A site that mixes charged side chains with nonpolar ones poses a double problem: a binder must cover the greasy surface while leaving each nearby charge either a partner or access to water. The target here, a bacterial HTH hxlR-type domain-containing protein, offered such a site. All structures and outcomes were computed rather than measured, with each substitution judged by how a prediction model rated the interface.

Target sequence: MPRRTESSKPKSGGPASRRSPCPVACALDLFGDRWTLLVIRDLFLGKTRFKDFCAAPEGIPTNLLSDRLERLSEGGLISRVPLEGGKRFGYELTKKGEALKPVLLAMMEWGLRWEEGTRADLWNRN

Starting minibinder, 87 residues: EKERKKKLKKKKKLFKKNFKKLKKLYDKVLKSGSKDSLNIRVGILMDELMDMAEDDDFQKFFEEDDDDDEDFLDDFYEVAREFRKRQ

Predicted complex (target, then binder):
């Protein structure tokens, strides 16, 4: 397996911990659990604060949310940014994180087609 | 009412536990200089605690409980202000 960069010591969930160079496997190492893409969904919906992600109907426990935000930050998918006024911080998608929009849309399309009783009430297709 | 107070008591306990963790992590940041992973962890924990502290019901419950926890919340706001300045 060839290394891509001079730095061969990746962060948590990076190349040093990779099971394989398969891009699907590498992507799953970043967001292949039942919570991470839901946080990304809510970021696309304009949510920015820790409490906003906790308020999602799926009910992510706070300890898991903290862990997932850390992984997303270390993976380069989100940044912690100052909110209006600079006294509070929130989260926004990076360019890398925004590139997940087609992935989420494809997942939603599959769910609507194959999983009975699902609805797109929380999503607008853009 | 009983359910709401039970939830607030759980939140207070969680707040105290997480603020103690935050102080330990922040001390590590101050001693070792800026490590990105420690700063990320401190920031996320700070954001969780700030959201809890902004809740009016939580603030009132925290002040009305007779644990001397007023100082605890004030201490948190001081740490939050110092961390924000370093960002």
């Amino acid at each position: 397996m060839p290394r891509r960069t001079e730095s061969s010591k990746p962060k948590s969930g990076g190349p040093a911990s990779r099971r394989s160079p398969c891009p699907v496997a590498c992507a799953l190492d970043l967001f292949g659990d039942r919570w991470t893409l839901l946080v990304i969904r809510d970021l696309f919906l304009g949510k920015t604060r820790f409490k906003d992600f906790c308020a999602a109907p799926e009910g992510i426990p706070t300890n898991l949310l903290s862990d997932r935000l850390e992984r997303l930050s270390e993976g380069g998918l989100i940044s912690r940014v100052p909110l209006e006024g600079g006294k509070r911080f929130g989260y926004e998608l990076t360019k890398k994180g925004e590139a997940l929009k087609p992935v989420l849309l494809a997942m939603m399309e599959w769910g609507l087609r194959w999983e009975e009783g699902t609805r797109a009430d929380l999503w607008n297709r853009n | 009412e009983k359910e709401r107070k039970k939830k607030l008591k759980k939140k207070k306990k969680l707040f105290k536990k997480n603020f103690k963790k935050l102080k330990k992590l922040y001390d590590k940041v101050l001693k070792s200089g800026s490590k990105d992973s420690l700063n990320i962890r401190v920031g996320i924990l700070m954001d969780e605690l700030m959201d809890m502290a902004e809740d009016d019901d939580f603030q009132k419950f925290f002040e009305e409980d007779d644990d001397d926890d007023e100082d605890f919340l004030d201490d948190f706001y001081e740490v939050a202000r110092e961390f924000r300045k370093r960002q």

In the starting model, the binder's second helix supplied most of the interface. Its I40, R41 and I44 lay against the target helix around E70, while its acidic D47, D51 and E54 faced target R80, R49 and R88. From the fourth helix, binder R84 reached target F89. This design was the first running best.

## Variant 1: G43→L

The predicted consequence of G43→L was greatly weakened binding. Binder G43, in the second helix, had formed a backbone hydrogen bond to target R80, and with leucine the binder could not be placed reliably. Glycine permits a very close approach, which a bulky side chain may have obstructed.

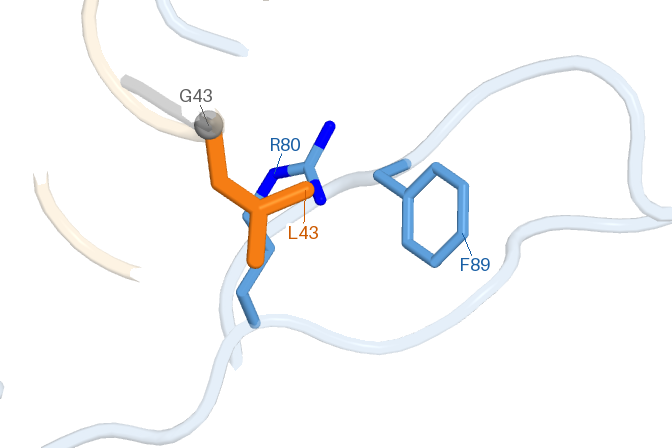
G43→L laid onto the earlier pose, with the old side chain gray, the new one orange, and target R80 and F89 blue. In every panel, a dashed line is a polar contact in that particular model; the text goes by what most predictions agree on, which may be fewer bonds.

## Variant 2: M46→D + D51→I

After M46→D + D51→I, the predicted affinity was far lower. Binder M46 had only grazed target R80, but D51 had formed salt bridges with target R49 and R88 and a hydrogen bond to the backbone of target K51. Isoleucine can do neither with its side chain, and aspartate at 46 may have destabilized the helix. No dependable complex emerged, and the blame could not be divided.

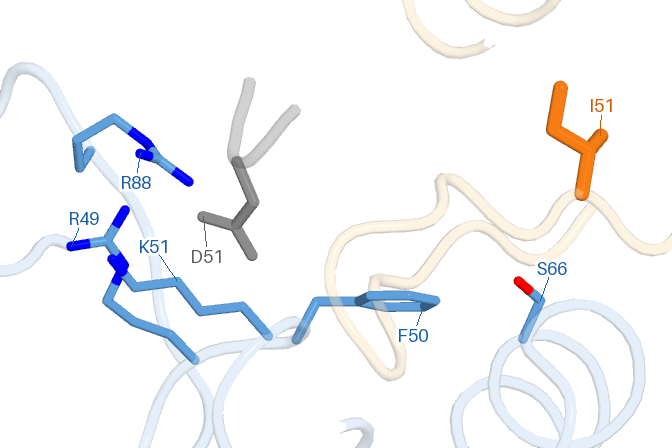
D51→I laid onto the earlier pose, near target R49, K51 and R88.

## Variant 3: I44→V + E48→K

I44→V + E48→K was a predicted gain for binding. In the middle of the binder's second helix, the smaller valine kept contact with target S66, L69, E70 and Y91 but let go of F50. Binder K48 still rested against target F50, without the glutamate's hydrogen bond to target S66. Elsewhere, binder I40 reached target E74, and binder D51 lost its salt bridge to target R88.

The helix may have settled more comfortably, though the contacts did not clearly explain the gain or assign it to either substitution. Both were carried forward in the new running best.

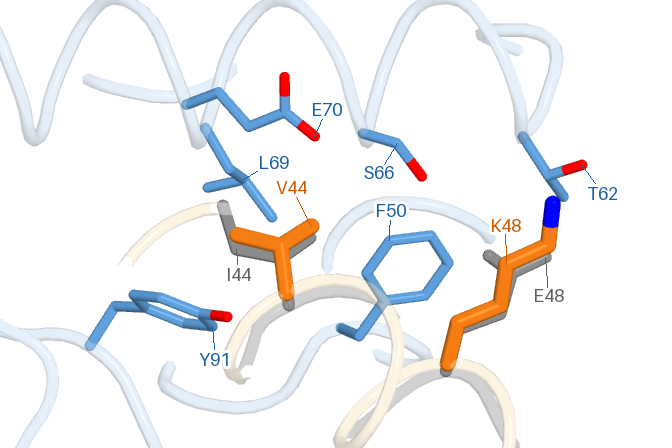
I44→V + E48→K beside target F50, S66, L69, E70 and Y91.

## Variant 4: M50→Y + E54→D

The bottom line on M50→Y + E54→D was much poorer predicted binding. Binder M50 had leaned against target R88, while E54 had paired with target R49, K51 and R88. The variant's placement was uncertain. A rigid ring and a shorter acid may have fitted this basic cluster badly.

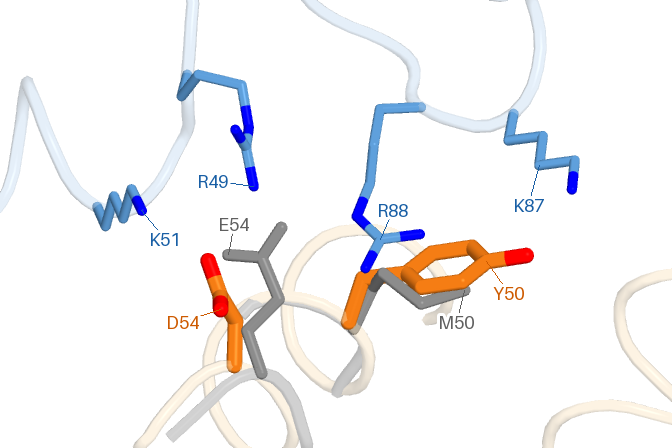
M50→Y + E54→D laid onto the earlier pose, near target R49, K51 and R88.

## Variant 5: D51→A + E54→D

Modelled with the target, the D51→A + E54→D variant seemed about as strong a binder as the running best. Binder A51 still touched target K51 but lost the backbone hydrogen bond and the salt bridge to target R49. Binder D54 paired only with target K51, and binder D47 gained contact with target F50. Alanine's preference for helices might have offset the lost polar contacts. Neither substitution was kept.

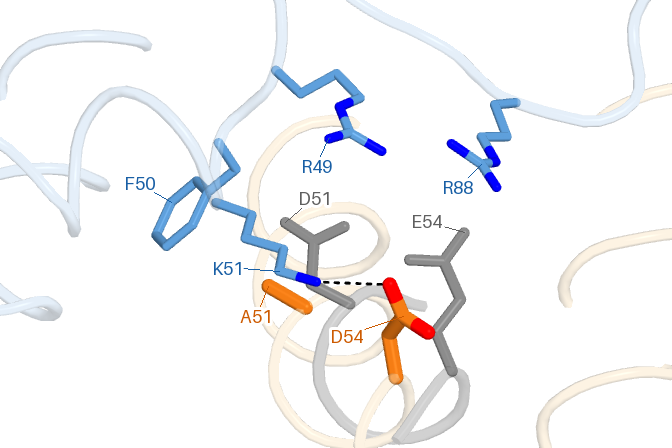
D51→A + E54→D beside target R49, F50, K51 and R88.

## Variant 6: V44→H + D47→E

V44→H + D47→E had the computed consequence of sharply weakened binding. Binder V44 had nestled against target L69 and Y91, while D47 had formed a salt bridge with target R80 and a hydrogen bond with Y91. The model found no convincing arrangement. Histidine may have been too large or polar, or glutamate's extra methylene may have carried the charge past its partners.

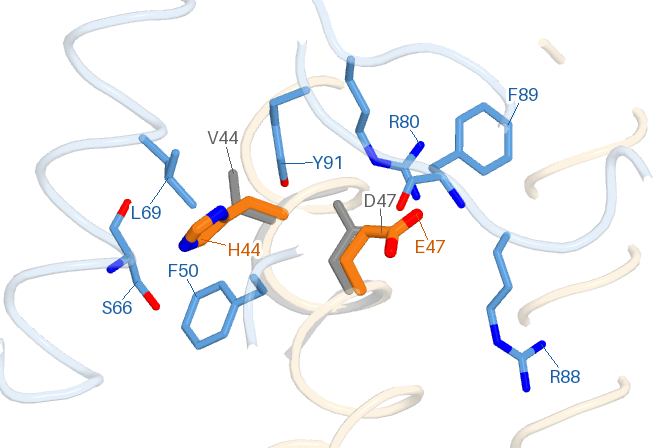
V44→H + D47→E laid onto the earlier pose, near target L69, R80 and Y91.

## Variant 7: R41→A + M50→V

After R41→A + M50→V, the expected affinity was much lower. The long side chains of binder R41 and M50 had touched target E70 and R88, respectively, and the variant had no trustworthy placement. Both replacements have less reach, and valine suits helices less well than methionine, so either could have contributed.

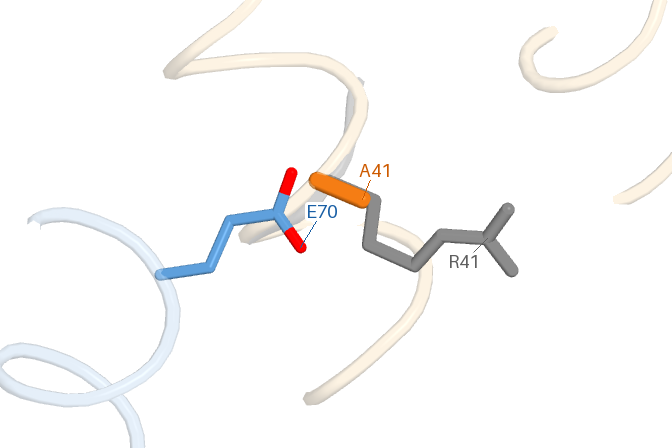
R41→A beside target E70.

## Variant 8: E54→D

E54→D alone was a large predicted loss for binding. Binder D54 held on to target R88 but lost the salt bridges to target R49 and K51. Aspartate carries the same charge on a shorter arm, so reach probably mattered. The same substitution had been tolerated alongside D51→A, suggesting that its cost depended on the neighbouring acid.

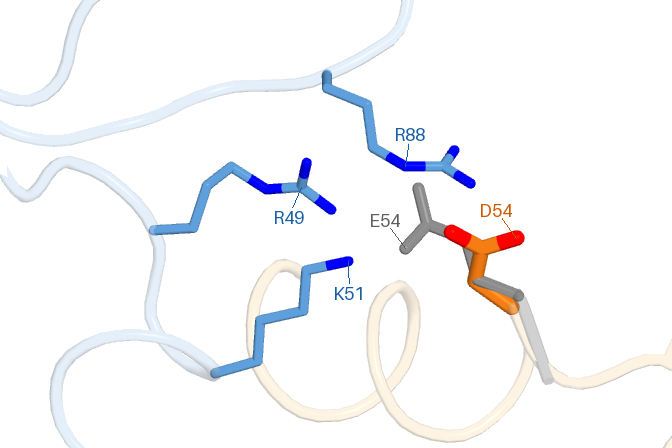
E54→D beside target R49, K51 and R88.

## Variant 9: M50→Y

For M50→Y alone, the bottom line was far poorer computed binding. Binder M50 had lain against target R88, whereas the tyrosine variant could not be positioned with confidence. In this sequence, the ring may have been harder to accommodate than flexible methionine. Variant 3 remained the running best.

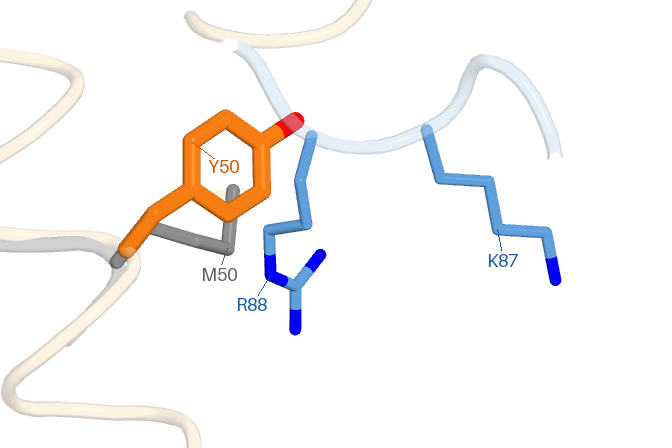
M50→Y beside target K87 and R88.

## Variant 10: R41→K

The R41→K variant, modelled in the complex, seemed little different as a binder. Binder K41 preserved the contact with target E70 and added a salt bridge to it. Ion pairs near solvent often gain little over hydration, which may explain why either long, positive side chain served. Arginine was retained.

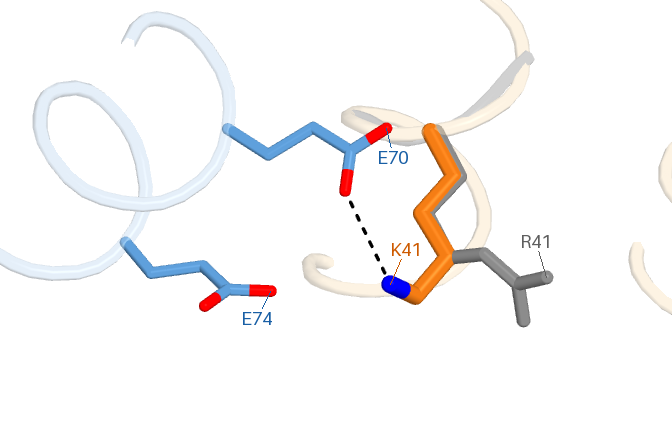
R41→K beside target E70 and E74.

## Variant 11: R84→N

R84→N was a computed gain for binding. In the binder's fourth helix, arginine had touched target K87 and F89. Asparagine gave up K87, kept F89 and formed a hydrogen bond to target R80. That bond, and the removal of a positive charge from basic surroundings, plausibly explained the gain. This variant became the running best.

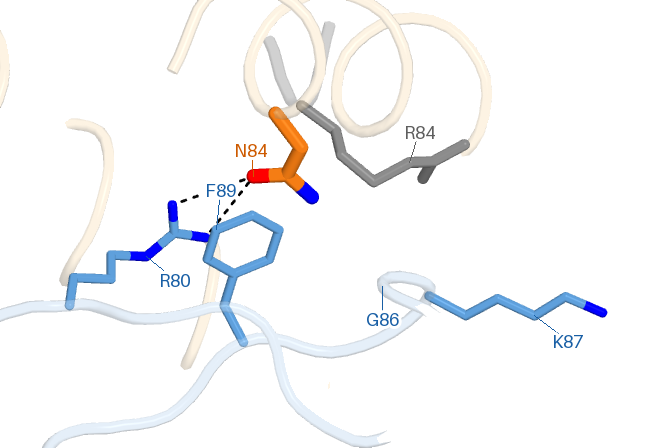
R84→N beside target R80, K87 and F89.

## Variant 12: K5→L + E54→D

After K5→L + E54→D, the predicted affinity was lower. Position 5, in the binder's first helix, made no lasting target contact with either side chain. Binder D54 retained the salt bridges to target R49 and R88 but no longer lay snugly against R88. The shorter acid was the likelier cause, though this pair did not isolate it.

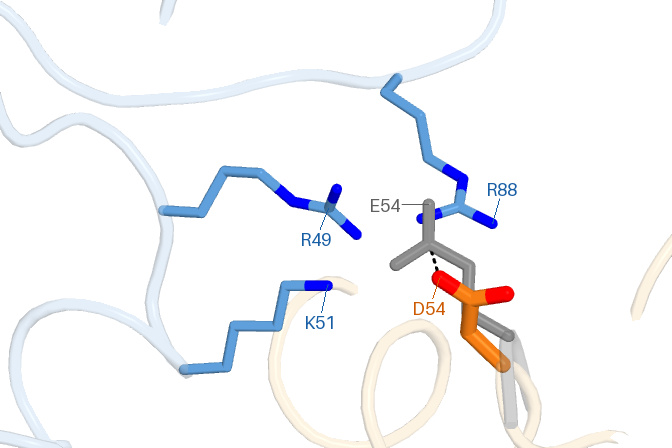
E54→D near target R49, K51 and R88.

## Variant 13: E54→D

E54→D, now alone in the design carrying N84, was a predicted loss for binding. Binder D54 paired with target R49 but lost target R88. The penalty was milder than in variant 8, yet it again suggested that glutamate spanned the basic cluster better.

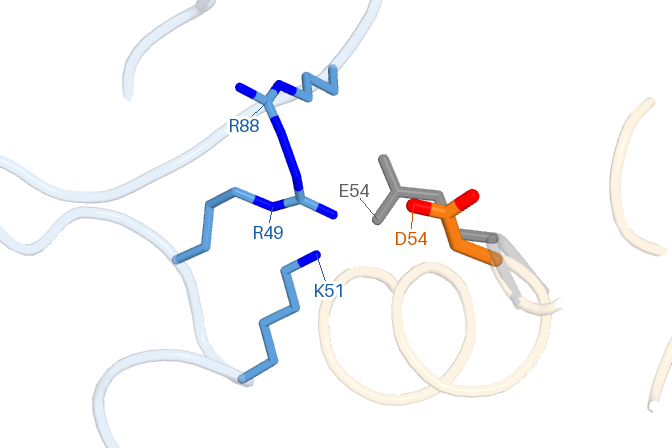
E54→D with target R49, K51 and R88.

## Variant 14: G43→Q + N84→Q

G43→Q + N84→Q came down to poorer modelled binding. Binder Q43 rested against target R80, while Q84 kept target F89 but lost the hydrogen bond to R80. Binder D51 regained its salt bridge with target R88, evidently without compensating. Crowding at 43 or an overlong amide at 84 could have been responsible.

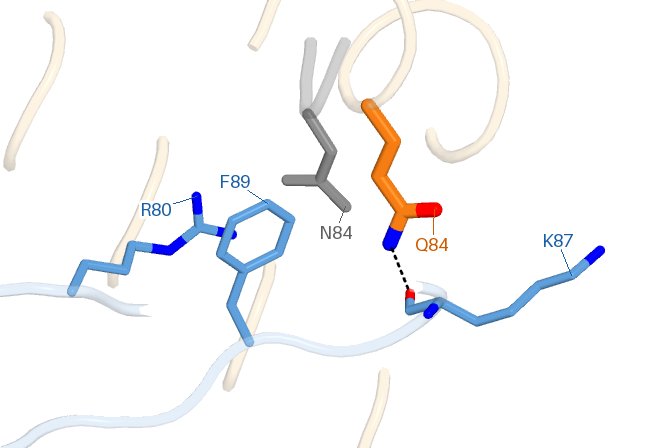
N84→Q beside target R80, K87 and F89.

## Variant 15: I40→N + V44→W

In the model, the I40→N + V44→W variant appeared to be a much weaker binder. Binder I40 had covered target E70, S73 and E74, and V44 had met target S66, L69 and E70. No reliable complex was obtained. Asparagine offers less nonpolar surface, and tryptophan probably needed more room than a site that had accepted valine and isoleucine could give.

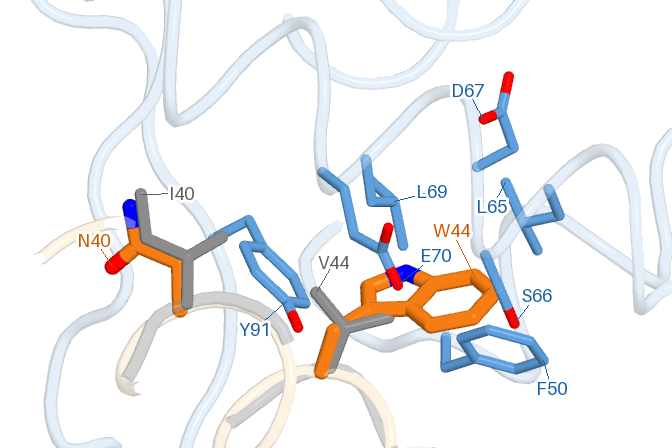
I40→N + V44→W laid onto the earlier pose, near target S66, L69 and E70.

## Variant 16: D47→V + N84→L

The expected consequence of D47→V + N84→L was severely weakened binding. Binder D47 and N84 had both made polar contacts with target R80, and D47 also with target Y91. The variant's position was left unresolved. Nonpolar replacements may have deprived the arginine of partners while hindering its access to water.

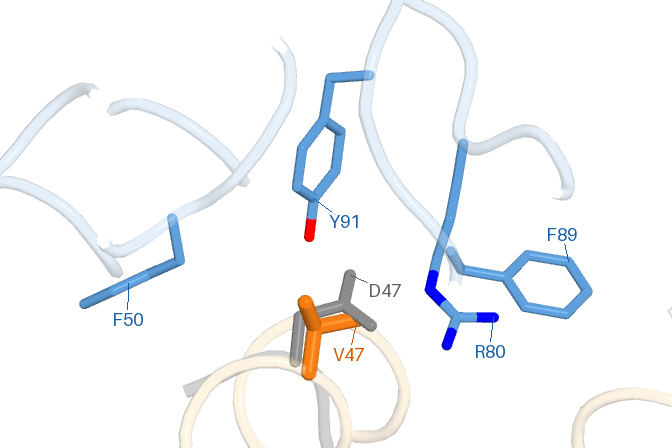
D47→V laid onto the earlier pose, near target F50, R80 and Y91.

## Variant 17: M46→V + M50→Y

After M46→V + M50→Y, the predicted affinity was higher. Binder V46, like the methionine, only brushed target R80. Binder M50 had made no persistent contact in the running best, whereas Y50 lay against target R88, and Q87 at the binder's end gained contact with target F89.

An aromatic ring can pair favorably with arginine, but this tyrosine had fared badly in variants 4 and 9. Its effect therefore probably depended on V46, N84 or both. The pair was carried forward.

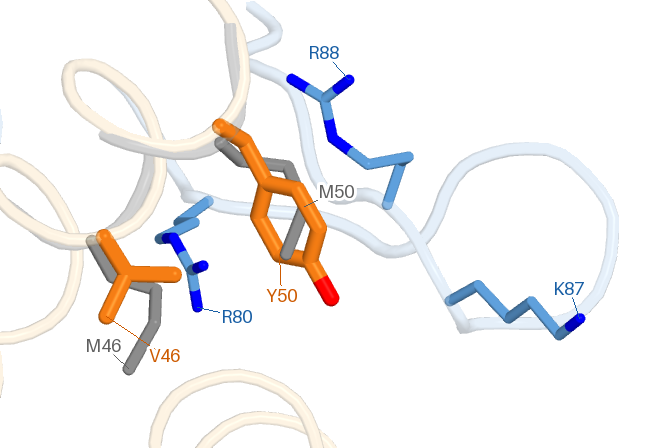
M46→V + M50→Y beside target R80, K87 and R88.

## The resulting design

Variant 17 was the overall best, combining I44→V + M46→V + E48→K + M50→Y + R84→N. It was predicted to bind far better than the start, with a confidently modelled interface.

Final sequence: EKERKKKLKKKKKLFKKNFKKLKKLYDKVLKSGSKDSLNIRVGVLVDKLYDMAEDDDFQKFFEEDDDDDEDFLDDFYEVAREFNKRQ

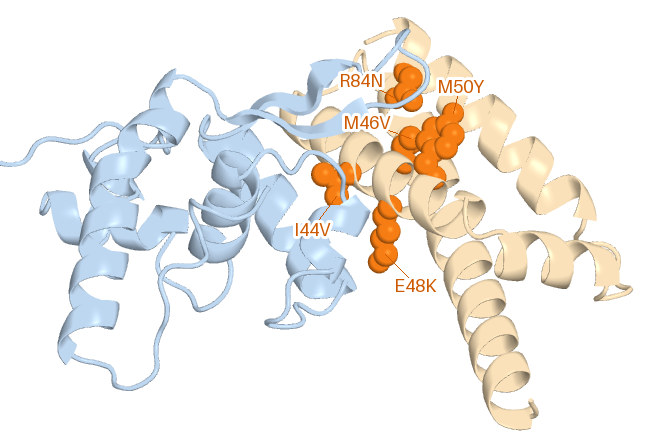
The final complex, with the target pale blue, the binder pale orange and side chains that differ from the start as orange spheres.

## What the target wants

The predictions favored a binder helix with aliphatic I40 and compact V44 against the target helix around E70, arginine or lysine at 41, and glycine at 43 beside target R80. Binder K48, accepted together with V44, met target F50. Further along, they favored acids: binder D47 for target R80 and Y91, and D51 with the longer E54 for target R49, K51 and R88. A short, neutral amide at binder position 84 suited target R80 and F89, while binder Y50 was favored only in the company of V46 and N84.

The predictions disfavored bulk at binder position 43 and shortening E54 while D51 remained. Large rings at 44, a polar residue at 40 and branched nonpolar replacements for the acids at 47 or 51 also looked worth avoiding, although that evidence came only from paired substitutions.